The target is an EsaB/YukD family protein from an unclassified member of the Bacillota, and the sequence used here may be a single domain of it. Its binding site combines an exposed strand with the face of a neighbouring helix. The binder is a nanobody of 120 residues, numbered sequentially along the chain rather than by an antibody convention. All structures and binding effects described here are computed; none has been measured.

Target sequence: MKACQNVIVTLTIGDEQLDVELPAFLPVAEVNARVLEMLRALYPQVYGSCTAIRLYDQGAPIAESRTLASCGIWDGASLQGRAVLE

Starting nanobody: QVQLQESGGGLVQAGGSLRLSCAASGSIFHHDVFGWYRQAPGKQRELVAAISSLGFRLYANSVKGRFTISRDNAANTVYLQMNSLKPEDTAVYYCNVVDMRTGDDGETYWGQGTQVTVSS

Here is the predicted structure of the unmutated complex.
């Protein structure tokens, strides 16, 4: 399994600051979907109505067609998340 | 219906380690998220760590670098390895599981809890 390498990042979203282990070589679109799935499970009163999440590195959105590795995002990075309510 | 049984709690000295187990019985498949939570006296229950069926892991910042969540799907068991324990980690630890197939709040099942006490 060539795509099994993970990175540990700090995700700041809403009032939460979380350490998240994310696959470095999957498309960011897939990473975003799985992060949202976990947030909906763990914080349903906050994220249960959210349909998407967007990740940011130093204020810039991380393009969903890329990978974290291709964006140079490795262990110890600080990412920001923004949930979209629908 | 799912039933969860936590084990592995106890009394340990600061700096020590404990490993909690959460054994699940019943039908848990595909799109589940397991979580470990803790509640200290006089405080609100807080998330400690979570793991998805695909192995995505998430940790509260307060346990960064000290706790590790893992799962053994063949045994339907989730573990929390707790290293470098501090007195402030003293709490009742609860396991839960959320079945994400419903898409609503999900069906949530809780264990009964296991006490962890860290002495100085």
């Amino acid at each position: 399994m060539k795509a099994c390498q993970n990175v540990i990042v700090t995700l700041t979203i809403g009032d939460e600051q979380l350490d998240v282990e994310l696959p470095a070589f999957l498309p960011v679109a897939e990473v975003n979907a799985r992060v949202l799935e976990m947030l909906r499970a763990l914080y349903p009163q906050v994220y249960g109505s959210c349909t998407a999440i967007r990740l940011y590195d130093q204020g810039a959105p991380i393009a969903e067609s890329r990978t974290l590795a291709s964006c140079g995002i490795w262990d110890g990075a600080s990412l920001q998340g923004r949930a979209v309510l629908e | 219906q799912v039933q969860l049984q936590e084990s592995g709690g106890g009394l340990v000295q600061a700096g020590g380690s404990l490993r909690l187990s959460c054994a699940a019985s019943g039908s848990i498949f595909h799109h589940d998220v397991f979580g470990w939570y803790r509640q200290a006296p006089g405080k609100q229950r807080e998330l400690v760590a979570a793991i998805s069926s695909l192995g995505f892991r998430l940790y509260a910042n307060s346990v960064k670098g000290r706790f590790t969540i893992s799962r053994d799907n063949a045994a339907n068991t989730v573990y929390l390895q707790m290293n470098s324990l501090k007195p402030e980690d003293t709490a009742v630890y609860y396991c839960n599981v959320v079945d994400m197939r419903t898409g609503d709040d999900g069906e949530t099942y809780w264990g009964q809890g296991t006490q962890v006490t860290v002495s100085s």

At the outset, the nanobody's CDR2 and adjoining framework pair with the target strand from Gln17 to Glu21, while side chains from all three CDRs meet the helix between Arg34 and Leu42. Each variant is built on, and compared with, the best design so far, called the parent sequence.

The first variant puts isoleucine in place of the binder's Phe56, a CDR2 residue resting on the target's Pro23 and Arg34. In silico, affinity improves, and the change is kept. Ile56 touches Arg34 and Met38, and the binder's Ala50 and Leu58 also reach Met38. A compact, branched side chain probably lets the loop settle better against the helix.

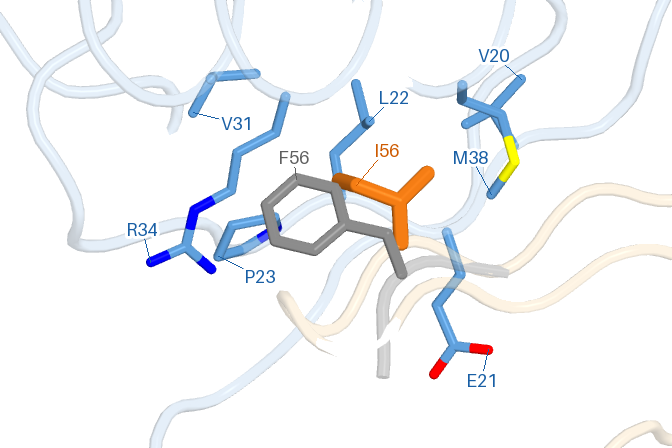
Isoleucine in place of Phe56, near Pro23, Arg34 and Met38, with the old side chain gray, the new one orange and target residues blue. Here and below, any dashes link polar atoms that lie close in one sampled model; the text goes by what most predictions agree on, which may be fewer bonds.

Two CDR2 changes come together: aspartate in place of Ser53, which has no steady contact, and lysine in place of Arg57, which forms a backbone hydrogen bond and a salt bridge with the target's Glu21. The variant looks like an improvement in the model and becomes the parent sequence. Lys57 preserves both interactions, while Asp53 gains a salt bridge to the target's Arg34, despite lying near the like-charged Glu37. The binder's His31 now meets Glu37, and Gly55 hydrogen-bonds to the target's Asn6. The new charge pair is a plausible cause, but neither change is tested alone.

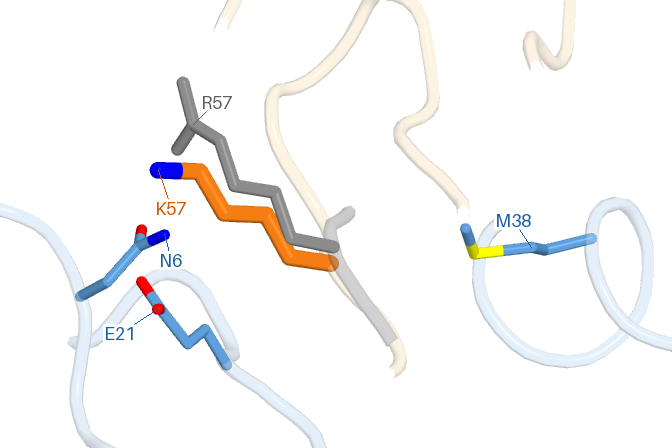
Lysine in place of Arg57, with the target's Asn6, Glu21 and Met38.

In CDR3, phenylalanine in place of Met100 alters a side chain lying against the target's Glu37 and Ala41. Predicted binding is about on par with the parent sequence, which stays. The ring keeps these contacts and adds Arg40, while the binder's Lys57 loses its salt bridge. The position seems to accept either hydrophobic shape.

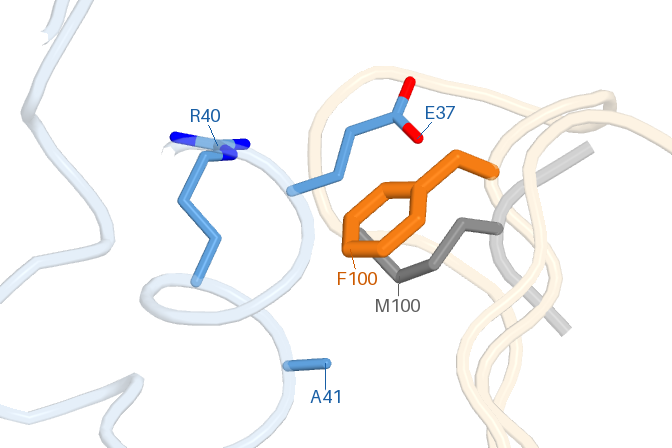
Phenylalanine in place of Met100, with the target's Glu37, Arg40 and Ala41.

The next variant has isoleucine in place of Val33 and tyrosine in place of Leu54. Val33, in CDR1, sits against the target's Met38, Ala41 and Leu42; Leu54, in CDR2, against Pro23, Leu26 and Arg34. The modelled complex is less stable. Ile33 retains only Met38 and Tyr54 only Arg34, and the binder's His31 and Asp53 lose their polar links to the helix. Either larger side chain could be disturbing the fit.

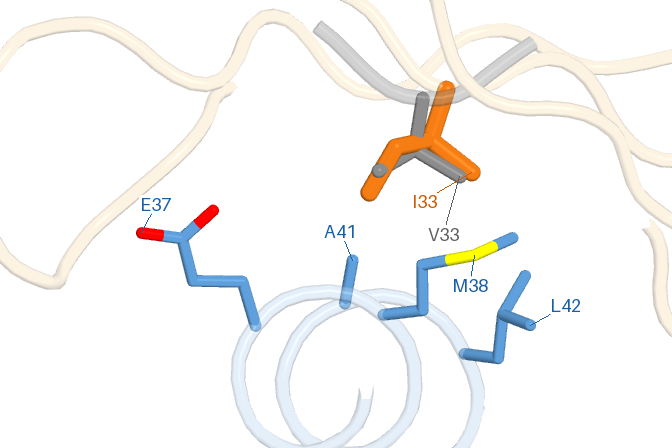
Isoleucine in place of Val33, with the target's Glu37, Met38, Ala41 and Leu42.

Isoleucine in place of Val33 is then tried alone, against the same helical patch. The predicted advantage goes to the parent sequence. Ile33 touches the target's Glu37 and Met38 but again gives up Ala41 and Leu42, suggesting that even one extra carbon is too much here.

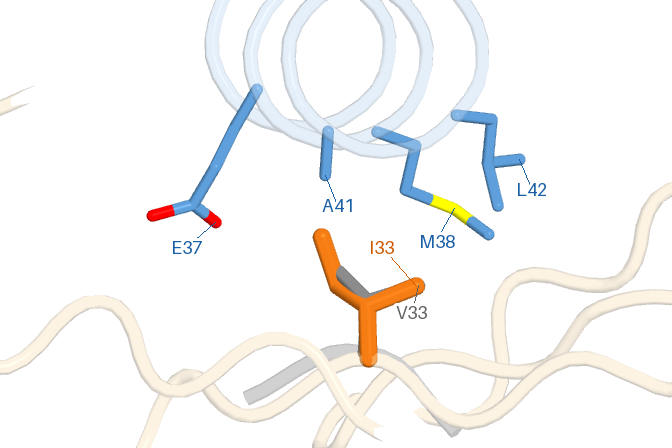
Isoleucine in place of Val33 as a single change, beside the target's Glu37, Met38, Ala41 and Leu42.

Along the paired strand, asparagine in place of Leu58 is combined with lysine in place of Tyr59. Leu58 contacts the target's Val20, while Tyr59 bonds to the backbone of Asp19 and leans on Glu21. Much looser binding is expected. Both new residues hydrogen-bond to the Asp19 backbone, but the side-chain packing on Val20 and Glu21 disappears. Polar bonds apparently do not make up for that loss.

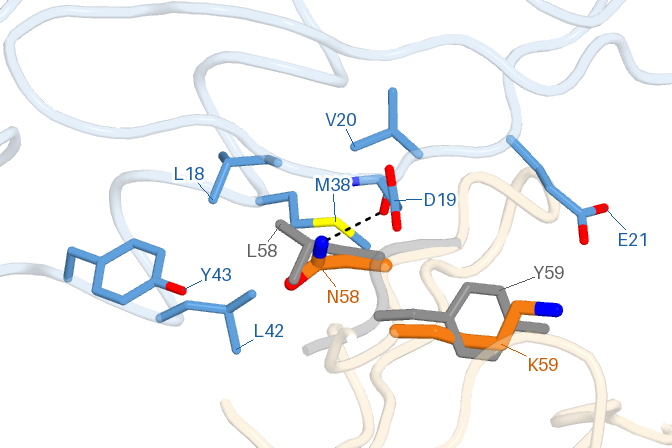
Asparagine in place of Leu58 and lysine in place of Tyr59, beside the target's Leu18 to Glu21.

Phenylalanine in place of Tyr59 removes just the hydroxyl from the ring that lies on the target's Glu21. Computed affinity is about level, and the parent sequence is retained. Phe59 keeps the backbone bond and packs against both Asp19 and Glu21, so the hydroxyl appears dispensable.

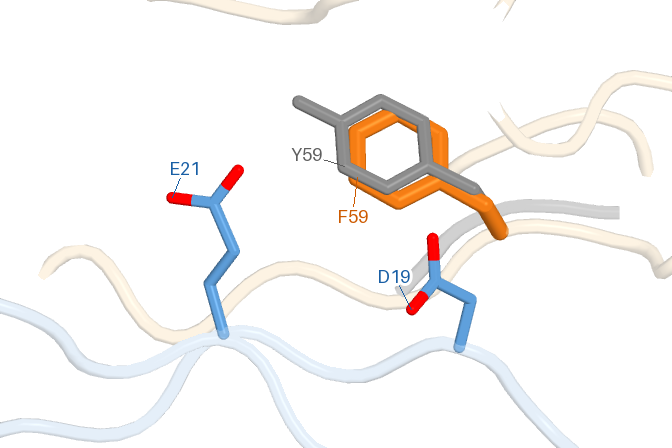
Phenylalanine in place of Tyr59, with the target's Asp19 and Glu21.

Histidine in place of Tyr59, at the same strand contact, is paired with tryptophan in place of Val98, a CDR3 residue touching the target's Ala41. In the model this is a large step backward. His59 holds the backbone bond but leaves Glu21. Trp98 bonds to the Ala41 backbone and reaches Leu42, yet the binder's Val33 loses Leu42 and His31 loses its hydrogen bond to Glu37. Crowding at the helix and poorer strand packing may both contribute.

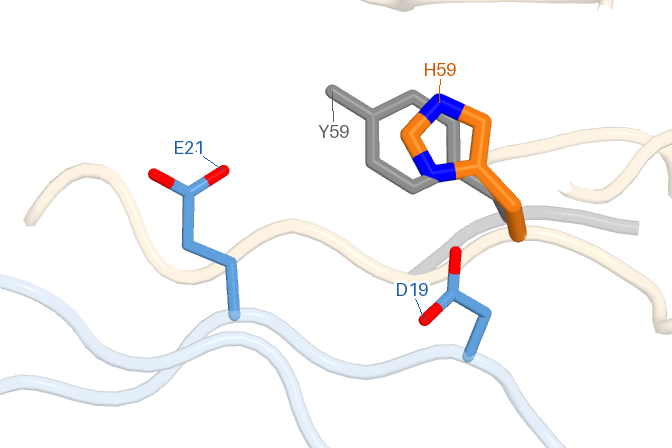
Histidine in place of Tyr59, with the target's Asp19 and Glu21.

Aspartate in place of His31 changes a CDR1 residue that packs against the target's Arg34 and Glu37 and hydrogen-bonds to the latter. The variant is predicted to bind far more loosely. Asp31 keeps none of these interactions and brings a negative charge close to Glu37, probably replacing attraction with repulsion.

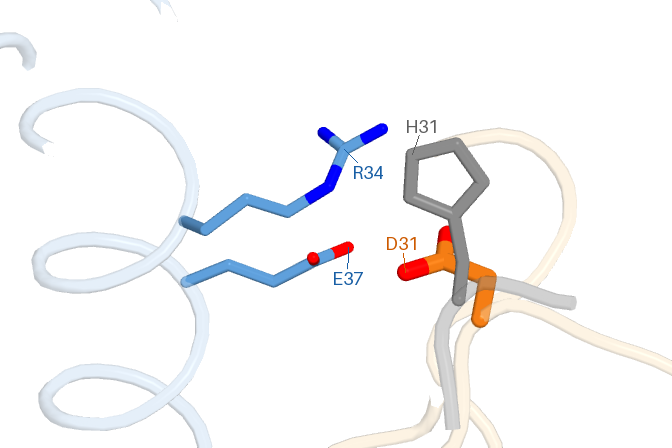
Aspartate in place of His31, with the target's Arg34 and Glu37.

Tryptophan in place of His31 offers the same two target residues a larger, uncharged ring. The modelled complex is much less stable. Trp31 finds no lasting contact, which suggests that the indole cannot sit where the imidazole does.

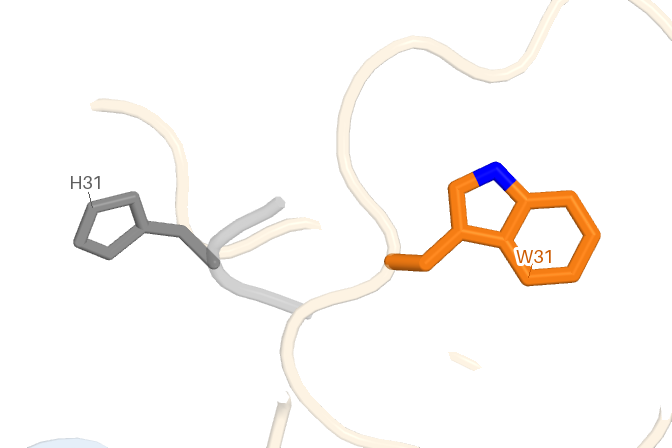
Tryptophan in place of His31, with the old binder laid onto the new pose and no target residue near enough to draw.

Asparagine in place of Lys57 shortens and neutralizes the binder's salt-bridge partner for the target's Glu21. The prediction strongly favors the parent sequence. Asn57 still packs against and hydrogen-bonds to Glu21, but the salt bridge is gone, as are the binder's links from Asp53 to Arg34 and from Gly55 to Asn6. A long, positive side chain may help position the whole loop.

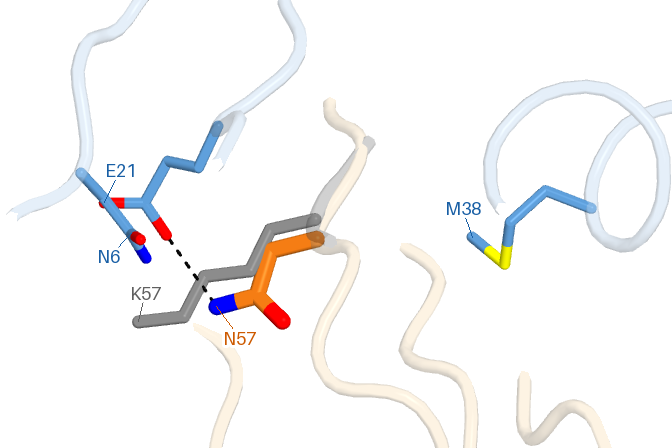
Asparagine in place of Lys57, with the target's Asn6, Glu21 and Met38.

Tyrosine in place of His31 brings a phenol to the contact with the target's Arg34 and Glu37. The calculation points to much weaker binding. Tyr31 touches Arg34 but not Glu37. All three replacements for histidine forfeit the Glu37 hydrogen bond, so its combination of modest size and hydrogen-bonding geometry probably matters.

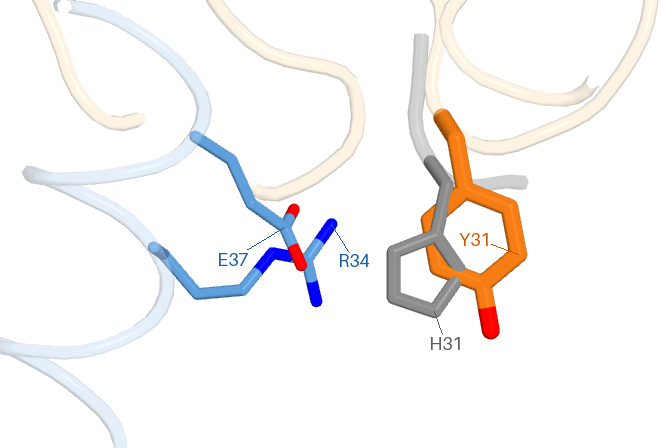
Tyrosine in place of His31, with the target's Arg34 and Glu37.

Another CDR2 variant carries histidine in place of Ser52, which only grazes the target's Met38, and tyrosine in place of Gly55, whose backbone bonds to Asn6. In silico, affinity declines. His52 contacts Arg34, Glu37 and Met38 and hydrogen-bonds to Glu37; Tyr55 keeps the Asn6 bond and adds Pro23 and Leu26. The binder's His31, however, loses Glu37. The two histidines may compete for one partner, although the changes cannot be judged separately.

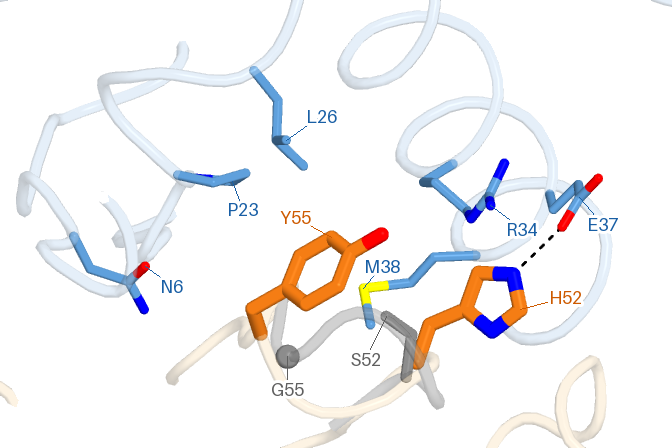
Histidine in place of Ser52 and tyrosine in place of Gly55, with the target's Asn6, Pro23, Leu26, Arg34, Glu37 and Met38.

Tyrosine in place of Leu54, which touches the target's Pro23, Leu26 and Arg34, is now combined with phenylalanine in place of Met100, over Glu37 and Ala41. This looks like a setback in the model. Phe100 keeps the methionine's contacts. Tyr54 hydrogen-bonds to Arg34 but leaves Pro23 and Leu26, and the binder's Asp53 loses its salt bridge. Since Phe100 alone is about neutral, tyrosine is the likelier cause, perhaps by diverting Arg34 from Asp53.

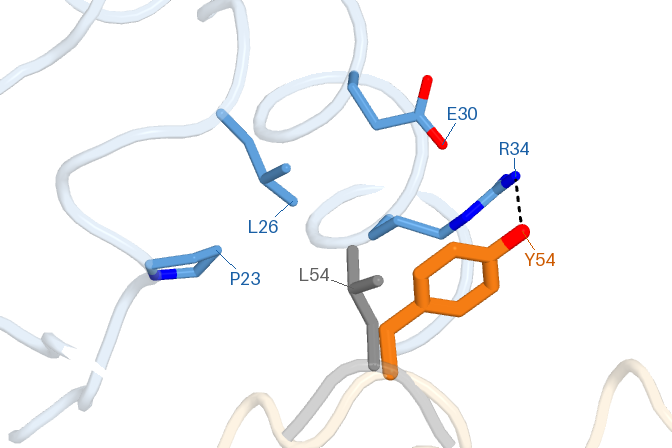
Tyrosine in place of Leu54, with the target's Pro23, Leu26, Glu30 and Arg34.

Asparagine in place of Gly55 adds a small polar side chain where the binder's backbone meets the target's Asn6. Predicted binding is tighter, and this variant becomes the parent sequence. The backbone bond persists, and the binder's Leu54 shifts from Leu26 to Glu30. The contacts do not explain the gain; asparagine may favor the bound turn, since it tolerates backbone angles often taken by glycine.

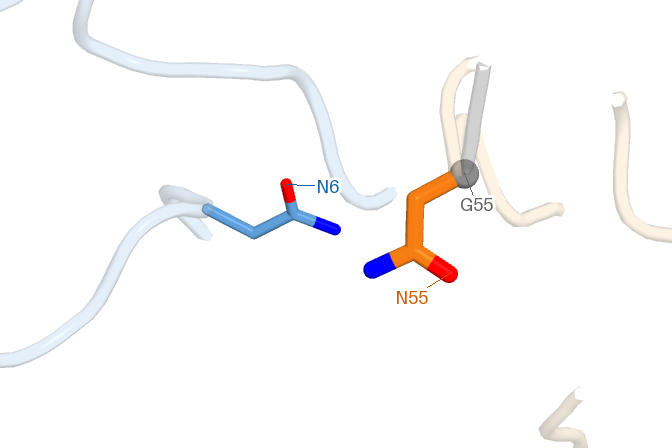
Asparagine in place of Gly55, with the target's Asn6.

Arginine in place of Ile56 introduces a charge where the binder now packs against the target's Pro23, Arg34 and Met38. The complex is predicted to be much less stable, but no reliable pose emerges, so its contacts are unknown. A long cation is plausibly ill suited to a largely nonpolar recess bordered by Arg34.

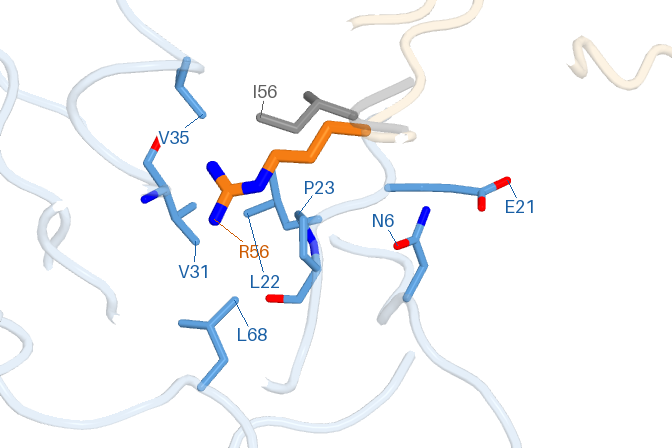
Arginine in place of Ile56, laid onto the earlier design's pose near the target's Leu22, Pro23, Val31 and Val35.

Glutamine in place of Asp53, the salt-bridge partner of the target's Arg34, comes with tyrosine in place of Leu58, which rests on Leu18 and Val20. The parent sequence has a large predicted advantage. Gln53 hardly reaches Arg34, whereas Tyr58 keeps the leucine's contacts. The missing charge pair is the more visible loss, though the bulkier ring could also be costly.

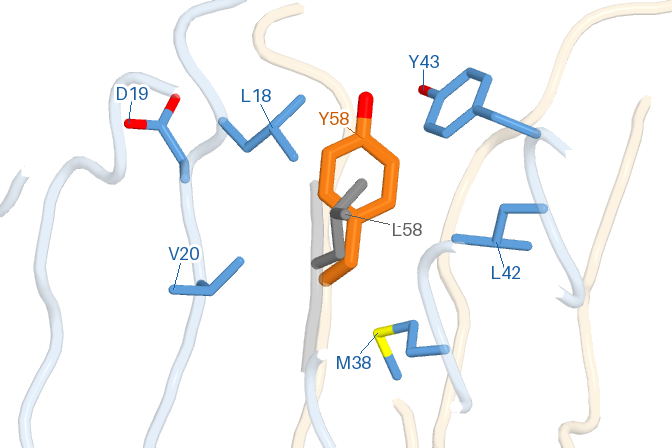
Tyrosine in place of Leu58, with the target's Leu18, Val20, Met38 and Leu42.

Aspartate in place of His31, at the target's Arg34 and Glu37, is next joined by tryptophan in place of Leu58, at Leu18 and Val20. Far looser binding is expected. Trp58 extends its packing to Met38, Leu39 and Leu42, but Asp31 again sits by the like-charged Glu37. That change alone causes a large predicted loss on an earlier parent sequence, so the value of Trp58 remains unknown.

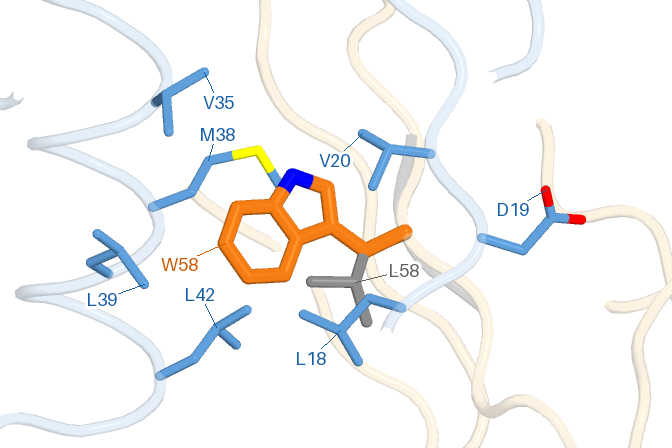
Tryptophan in place of Leu58, with the target's Leu18, Val20, Met38, Leu39 and Leu42.

Tryptophan in place of Ile56, against the target's Pro23, Arg34 and Met38, is combined with asparagine in place of Tyr59, against Asp19 and Glu21. Computed affinity falls sharply. Trp56 trades Met38 for Val31, Asn59 retains only its backbone bond, and the binder's Asp53 loses its salt bridge. Excess bulk at 56 and the missing ring at 59 are both plausible causes.

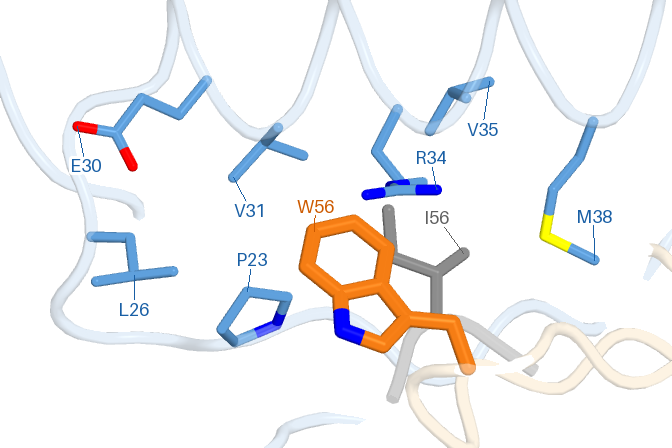
Tryptophan in place of Ile56, with the target's Pro23, Val31, Arg34 and Met38.

The best design overall is thus the parent sequence carrying Asp53, Asn55, Ile56 and Lys57, all in CDR2. It is predicted to bind far better than the starting nanobody, and its interface is modelled with confidence.

Final nanobody: QVQLQESGGGLVQAGGSLRLSCAASGSIFHHDVFGWYRQAPGKQRELVAAISDLNIKLYANSVKGRFTISRDNAANTVYLQMNSLKPEDTAVYYCNVVDMRTGDDGETYWGQGTQVTVSS

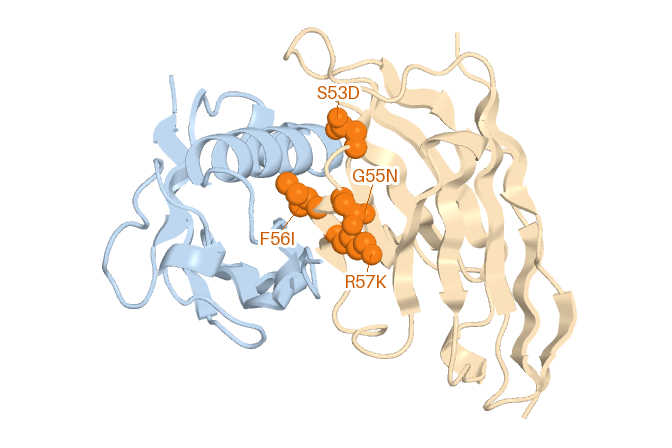
The final complex, with the target pale blue, the binder pale orange and the side chains that differ from the start as orange spheres.

Along the target strand, the predictions favor a binder whose residues 57 and 59 pair with the backbone of Glu21 and Asp19. They favor a long positive side chain at 57 for Glu21 and a tyrosine or phenylalanine ring at 59. Leucine at 58 covers Leu18 and Val20, though its replacements are tested only alongside other changes. In the turn, asparagine at 55 is preferred to glycine.

Against the target helix, they favor histidine at binder position 31 for Glu37, a design with aspartate at 53 for Arg34, and compact aliphatic side chains: valine at 33 on Met38, Ala41 and Leu42, isoleucine at 56 by Pro23 and Met38, and probably leucine at 54. Position 100 accepts methionine or phenylalanine. The models argue against an acid or a larger ring at 31, extra bulk at 33, arginine at 56 and asparagine at 57, and they give little reward for added contacts that displace the existing bonds to Arg34 and Glu37.